Interviewer: The target is the LPS export ABC transporter periplasmic protein LptC, from Sphingobacteriaceae: MNFRACLLYTFLICILFTQAACENNLRDVEEISSKKKSVPVDKSTGVEIIYSDSAVVQAKLITPELLHFKTDKPYYEMKKGVIIIFYDKAMQESSRVKSDYAIRRENEKQVDLRDNVVVNNKKGETFKSDELIWNENTKRFTSSKVVSVSMEGNTFYGTSFWANQDFSYYEMDQATGNFNLTNKQGF

The starting minibinder is: EEDEEEYLRFVLPNPSGKFSGIYLEDDILIVEANGKEFEFDLDESDTWYEITDDFEIYLEKIEV

Backbone model:
Amino acid sequence: MNFRACLLYTFLICILFTQAACENNLRDVEEISSKKKSVPVDKSTGVEIIYSDSAVVQAKLITPELLHFKTDKPYYEMKKGVIIIFYDKAMQESSRVKSDYAIRRENEKQVDLRDNVVVNNKKGETFKSDELIWNENTKRFTSSKVVSVSMEGNTFYGTSFWANQDFSYYEMDQATGNFNLTNKQGF
Amino acid sequence: EEDEEEYLRFVLPNPSGKFSGIYLEDDILIVEANGKEFEFDLDESDTWYEITDDFEIYLEKIEV
Repeated sequence: MNFRACLLYTFLICILFTQAACENNLRDVEEISSKKKSVPVDKSTGVEIIYSDSAVVQAKLITPELLHFKTDKPYYEMKKGVIIIFYDKAMQESSRVKSDYAIRRENEKQVDLRDNVVVNNKKGETFKSDELIWNENTKRFTSSKVVSVSMEGNTFYGTSFWANQDFSYYEMDQATGNFNLTNKQGF
Repeated sequence: EEDEEEYLRFVLPNPSGKFSGIYLEDDILIVEANGKEFEFDLDESDTWYEITDDFEIYLEKIEV
């Protein structure tokens, strides 16, 4: 090993020692993060929320626990499940949506339903997905996840799903499934 | 007769094919997609393949 190579290794070792002084930068980042104020959270149990238009009930949201985060962009979190019941003009249940988790951001007018999302409609159809988003303004449900539709032993799957609130009309892309013909065969 | 189950498998592979329903009326299968109804006579064939500019459907009778 020549003298020039030895100096180069000594110089590189010294550079490594100077890199260890970067702790001040990490402390500055932690200080900035630690200055964030804790968020006030209200907890309510046994909650029902009524959605009305001109004193006519449109929907009812039921949850055992509602967490309200009072941030700059306030939101609700439902970690213990949710049921949303939709009503027709005669005040009869037209559809029922449930999930194990939901989040609602007040400024977006959306309820994001997650984990074991299940919908039942008047036709006896059952819709299932990992996520459905209810848009309160457009009155539509959408999903970027696979949605299954089941009735009378038939099951269909699709993507890019949307439906109206009573789930009487829906659309999906790349739909696949099996239609049971056994009863038609009536042999 | 044996408890054989017969199914109709369908696939809409085209992303613009907006599936919105399927039902059976007398031996005619009706598939609703893209605001239209497509009719398939189940007595005429065991497979069907239909292609348009914005719709593609495949149907096949299968046994389990």

Designer: All structures and outcomes here are computed, and none has been confirmed by experiment.

Interviewer: What does the binder mutation L8→Y do?

Designer: It leaves predicted binding about the same, so the starting design remains the current lead. Position 8 lies in the binder's first strand, where either residue makes a backbone hydrogen bond with target F179 and rests against target L181. The larger ring finds no new partner, while binder E6 loses its packing against L181 and binder F10 its packing against target T176 and G177.

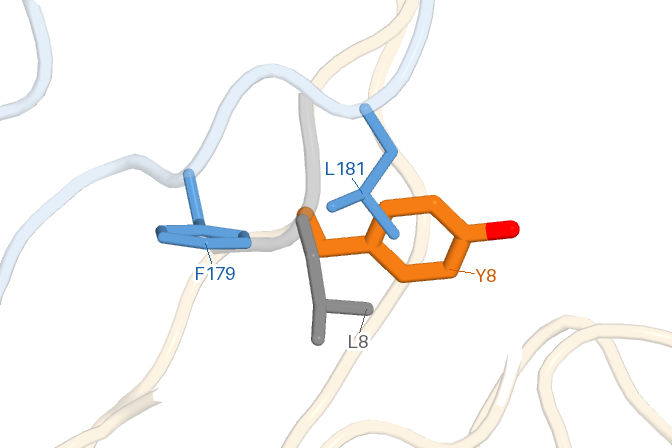
L8→Y is shown beside target F179 and L181, with the old side chain in gray, the new one in orange and target residues in blue. Here and below, any dashes link polar atoms that lie close in one sampled model; the text goes by what most predictions agree on, which may be fewer bonds.

Interviewer: What about F10→L together with P15→D?

Designer: That variant is predicted to bind more tightly and becomes the current lead. In the first strand, F10 lies against target F156, A175, T176 and G177. The smaller leucine keeps the F156 contact and the backbone hydrogen bond to G177, and binder F19 now reaches F156 too. In the following loop, P15 only grazes the target, whereas aspartate forms a hydrogen bond with target Q174, though it sits near the like charge of target D173. Either mutation could account for the gain.

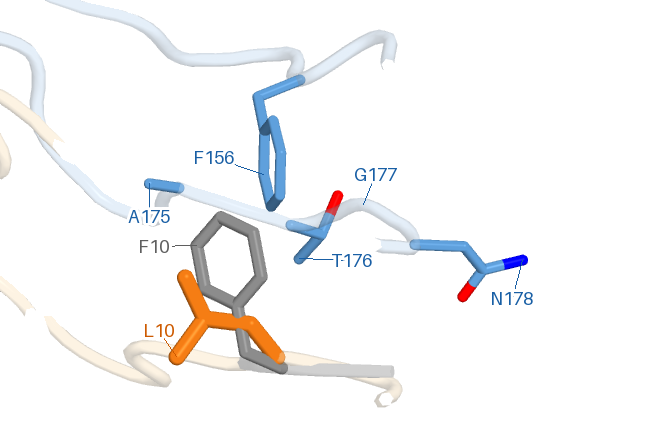
F10→L is shown with target F156, A175, T176, G177 and N178.

Interviewer: How does the lead respond to E4→S and K18→P?

Designer: The pair is predicted to destabilize the complex greatly, leaving no reliable binding arrangement. E4 has no steady contact to lose, but K18, in the loop before the second strand, lies against target E171 and D173 and forms a salt bridge with D173. Proline removes that positive charge and restricts the backbone. This makes K18→P the likelier cause, although it is not tested alone.

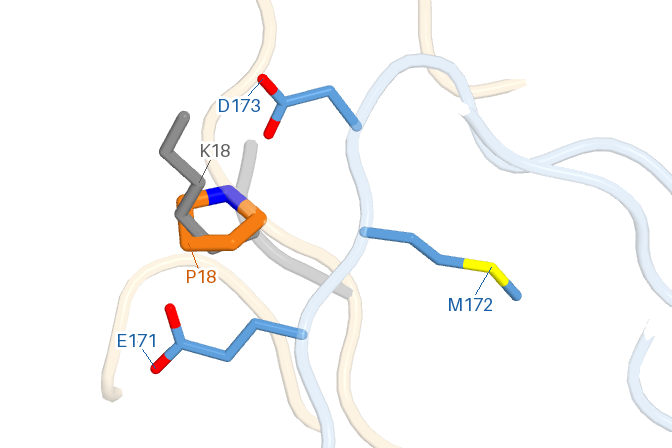
K18→P is shown with target E171, M172 and D173.

Interviewer: And L10→G on its own?

Designer: Predicted binding is far weaker, and the binder's placement becomes uncertain. Glycine could in principle keep the backbone bond to target G177, but it has no side chain to cover target F156. It also makes a strand more flexible, so both lost packing and a looser backbone may be involved.

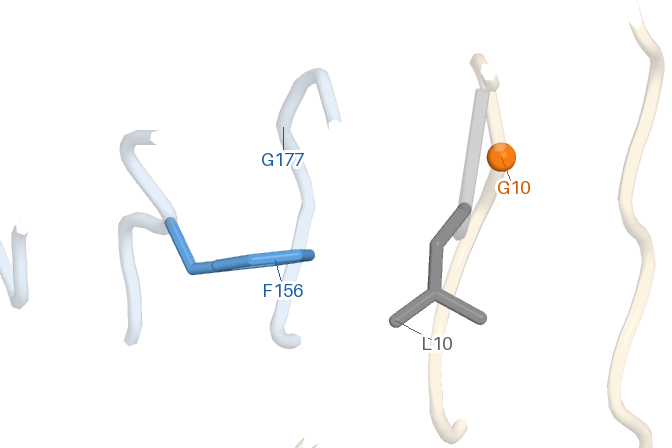
L10→G is shown with target F156 and G177.

Interviewer: What happens with L8→I?

Designer: Isoleucine is predicted to stabilize the complex, and this variant becomes the current lead. The contacts do not explain why: both residues bond to the backbone of target F179 and touch target L181. Isoleucine branches close to the backbone and generally favors strands, so it may steady this stretch while still offering L181 a hydrophobic surface.

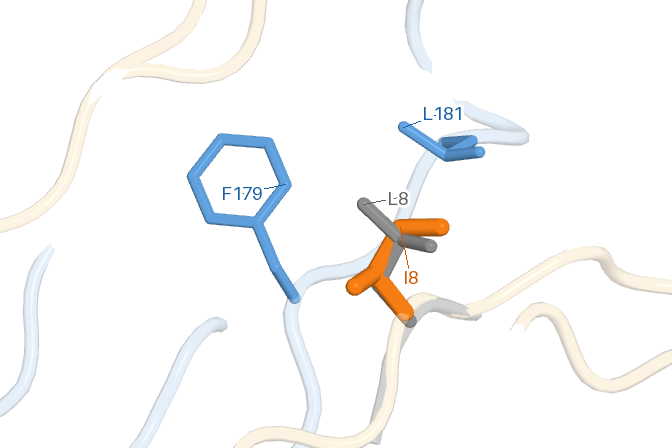
L8→I is shown with target F179 and L181.

Interviewer: Suppose E6→R is combined with I8→F.

Designer: The variant is predicted to bind more weakly, so the lead stands. At the start of the first strand, arginine keeps the backbone bond to target L181 but loses E6's packing against it and the hydrogen bond to target T182. F8 has the same partners as I8. Elsewhere, binder Y7 leaves target N178 and F179, and binder L24 leaves F179. New contacts, including binder L10 with F179 and hydrogen bonds to target N180 and F187, apparently do not compensate. The two mutations' effects cannot be separated.

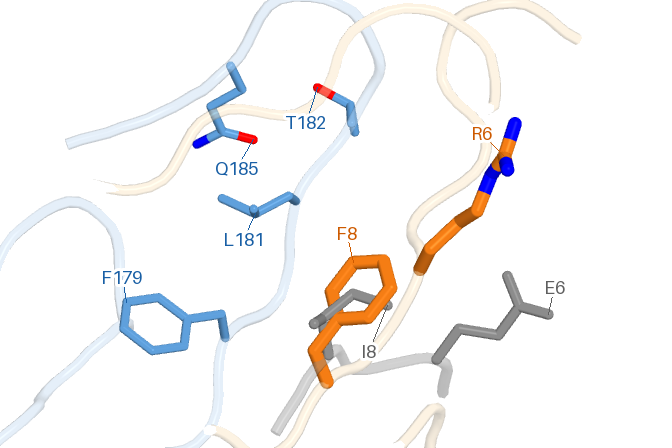
E6→R and I8→F are shown with target F179, L181, T182 and Q185.

Interviewer: What comes of I8→L with L24→Y?

Designer: Together they are predicted to destabilize the complex, and neither is kept. Position 8 retains its contacts, and tyrosine at 24, in the second strand, meets target F179 and K184 just as leucine does. Undoing the favorable L8→I mutation may be enough to explain the decline, so this says little about the tyrosine.

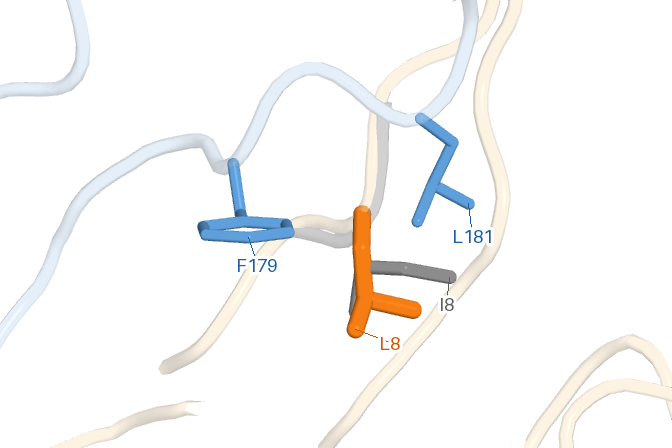
I8→L is shown with target F179 and L181.

Interviewer: How do P13→V and G17→A fare?

Designer: They are predicted to weaken binding sharply, with no dependable model of the complex. Both sit in the loop between the first two strands. P13 only brushes target Q174, and G17 skims M172, D173 and Q174, so little direct contact is at stake. Proline restricts a backbone and glycine allows bends that other residues resist, so I suspect the loop's shape matters.

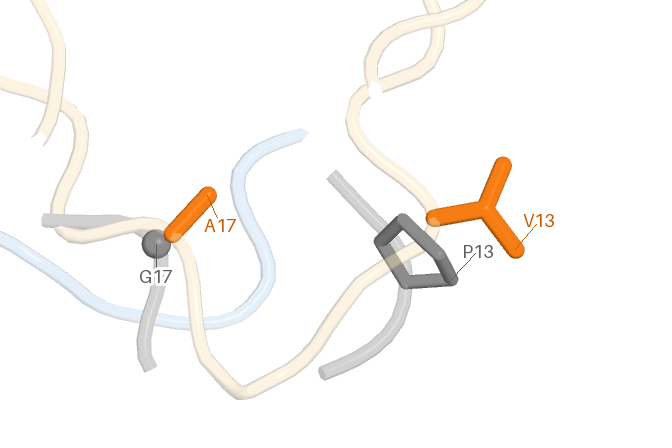
P13→V and G17→A are shown, with no target residue close enough to draw.

Interviewer: And G17→A paired with F19→H?

Designer: This variant is also predicted to bind far more weakly, and finds no convincing position on the target. F19, in the second strand, nestles among target F156, Y170, M172 and A175 and makes a backbone bond with M172. The more polar histidine probably suits that hydrophobic patch poorly. But G17→A appears in both this variant and the previous one, so it could be responsible for both results.

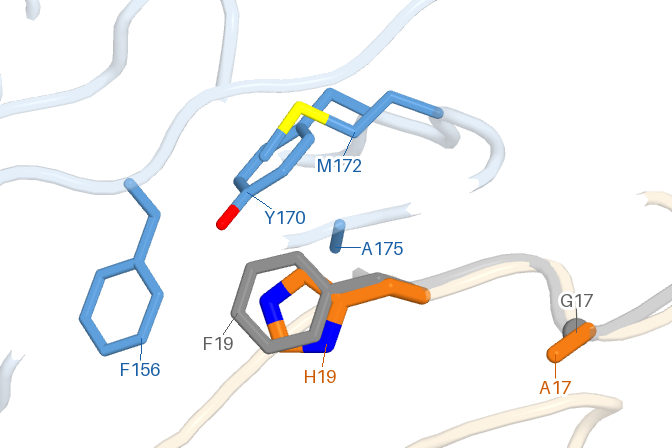
F19→H and G17→A are shown with target F156, Y170, M172 and A175.

Interviewer: What is the effect of L10→K and I22→L?

Designer: A large destabilization is predicted, and the lead is unchanged. Lysine loses L10's contact with target F156 and its hydrogen bonds to T176 and G177, only grazing those two. Leucine at 22, in the second strand, keeps isoleucine's contacts with target F156 and F179. Binder V11 moves against F156 and K61 against target L181, while E6 loses its bond to target T182. Putting a charge at a hydrophobic site seems the main problem, though I22→L may contribute.

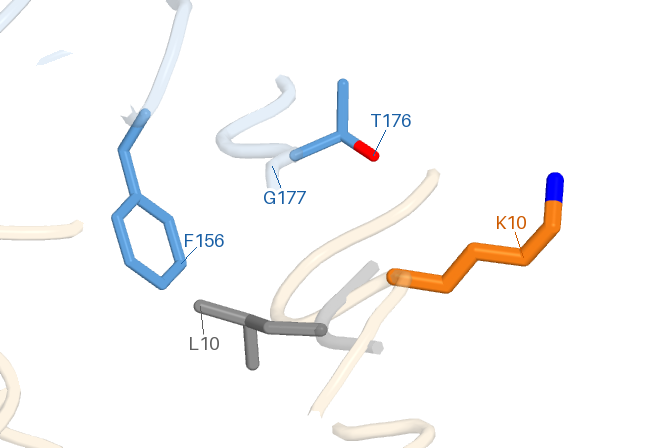
L10→K is shown with target F156, T176 and G177.

Interviewer: Where do E6→Y and P13→Q take the design?

Designer: To much weaker predicted binding, so both are dropped. Tyrosine still touches target L181, but the hydrogen bonds to L181 and T182 disappear, suggesting that this end of the strand comes unpaired. Glutamine loses proline's faint contact with target Q174. Binder Y7 also leaves target F179, while binder L12 gains contact with target A175. Either mutation could matter, especially as the other variant lacking P13 also fares badly.

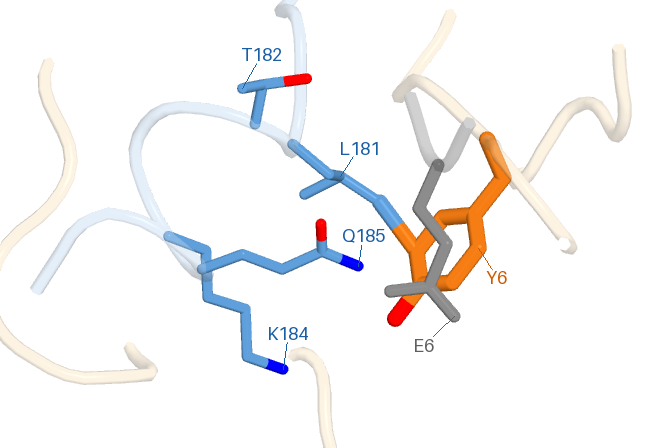
E6→Y is shown with target L181, T182, K184 and Q185.

Interviewer: What about L12→M with G21→Y?

Designer: The pair is predicted to bind more weakly than the lead and is not carried forward. At the end of the first strand, methionine preserves leucine's backbone bond to target A175. In the second strand, G21 lightly touches target Y170, whereas tyrosine makes no steady contact, and binder F19 loses Y170 as well. The added bulk may disturb that strand, but methionine cannot be ruled out.

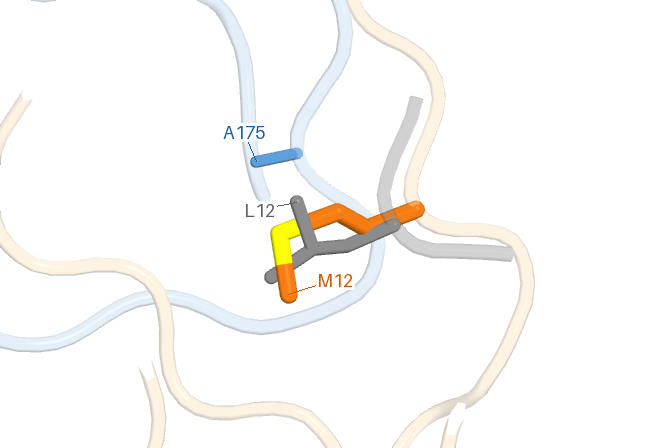
L12→M is shown with target A175.

Interviewer: What does L12→V do alone?

Designer: It is predicted to destabilize the complex, so leucine stays. The backbone bond to target A175 survives, and the only loss is binder L24's contact with target K184, which offers no clear explanation. Valine, like isoleucine, favors strands, so that preference alone is evidently not enough to improve a design.

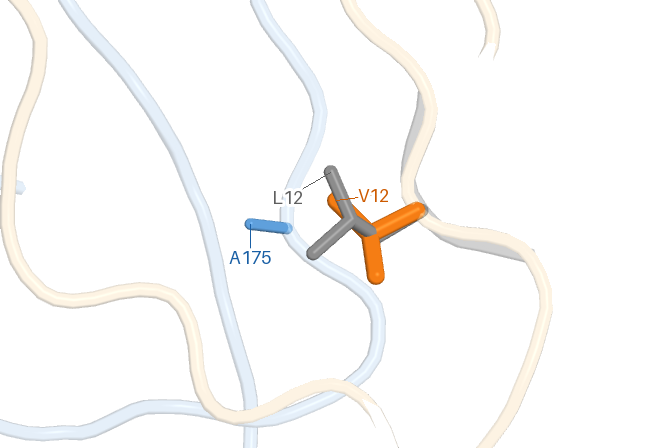
L12→V is shown with target A175.

Interviewer: How does L10→A combined with L24→I compare?

Designer: Predicted binding is weaker, and the lead holds. Alanine still touches target F156 and bonds to G177, but the hydrogen bond to T176 is lost. I24 keeps L24's partners, target F179 and K184. Binder L42 loses target L181, while binder E5 gains a hydrogen bond to target N180. The decline is milder than with glycine or lysine at 10, consistent with a small hydrophobic group partly filling the site, though L24→I complicates the comparison.

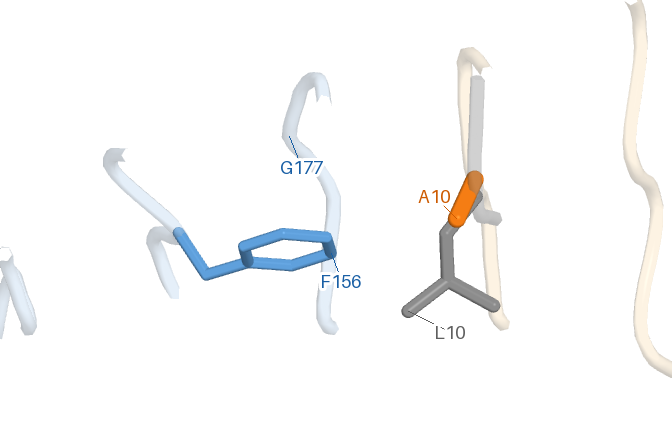
L10→A is shown with target F156 and G177.

Interviewer: And N14→R with K61→R?

Designer: This variant is predicted to bind more tightly and becomes the current lead. In the loop, R14 only grazes target Q174, as asparagine does. In the sixth strand, R61 just reaches target L181, where lysine has no steady contact. Such faint contacts do not explain the gain. Extra positive charge near target D173 might help, but no new salt bridge appears, and neither mutation is tested alone.

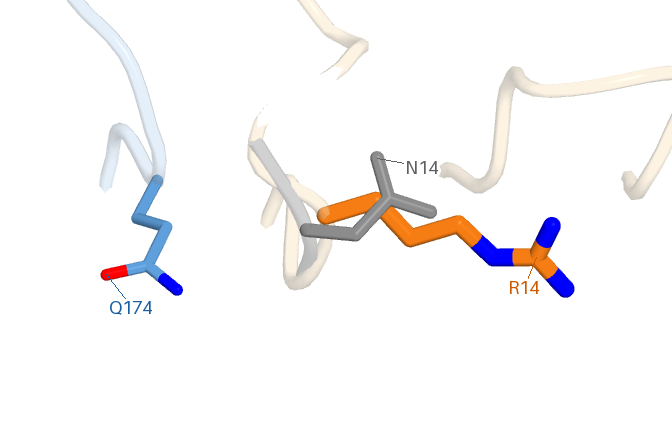
N14→R is shown with target Q174.

Interviewer: Which design comes out best overall?

Designer: That last variant, which carries L8→I, F10→L, N14→R, P15→D and K61→R. Its interface is modelled with confidence, and it is predicted to bind far more tightly than the starting design.

Its sequence is: EEDEEEYIRLVLPRDSGKFSGIYLEDDILIVEANGKEFEFDLDESDTWYEITDDFEIYLERIEV

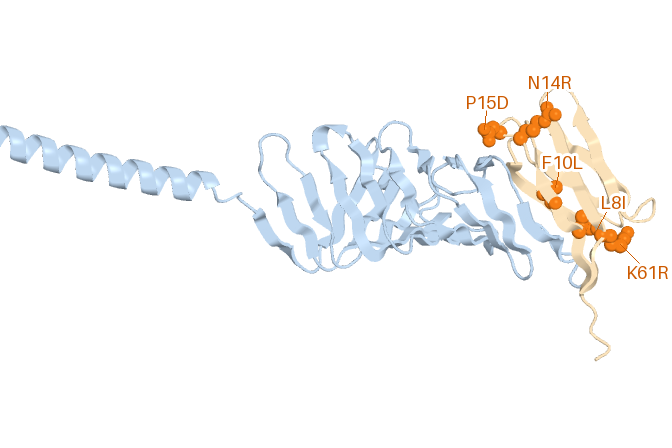
The final complex is shown with the target in pale blue, the binder in pale orange and side chains that differ from the start as orange spheres.

Interviewer: So what does this target want from a binder?

Designer: The predictions favor a strand that pairs along the target's backbone, with binder positions 6, 8, 10 and 12 bonding to target L181, F179, G177 and A175, and binder F19 bonding to target M172. Among the residues tried, they favor glutamate at 6, isoleucine at 8 and leucine at 10 and 12.

Hydrophobic side chains carry much of the remaining interface. Binder L10, F19 and I22 gather around target F156, while Y7, I22, L24 and L29 meet target F179, and I8 and L42 meet target L181. In the loop, the favored design has binder K18 forming a salt bridge with target D173 and binder D15 bonding to target Q174, along with arginines at 14 and 61 whose roles are unclear.

The clearest things to avoid are glycine at 10 and valine at 12, each unfavorable alone. Paired mutations also argue, less firmly, against a charge at 10, a polar ring at 19, bulk at 21, and replacing E6, P13, G17 or K18.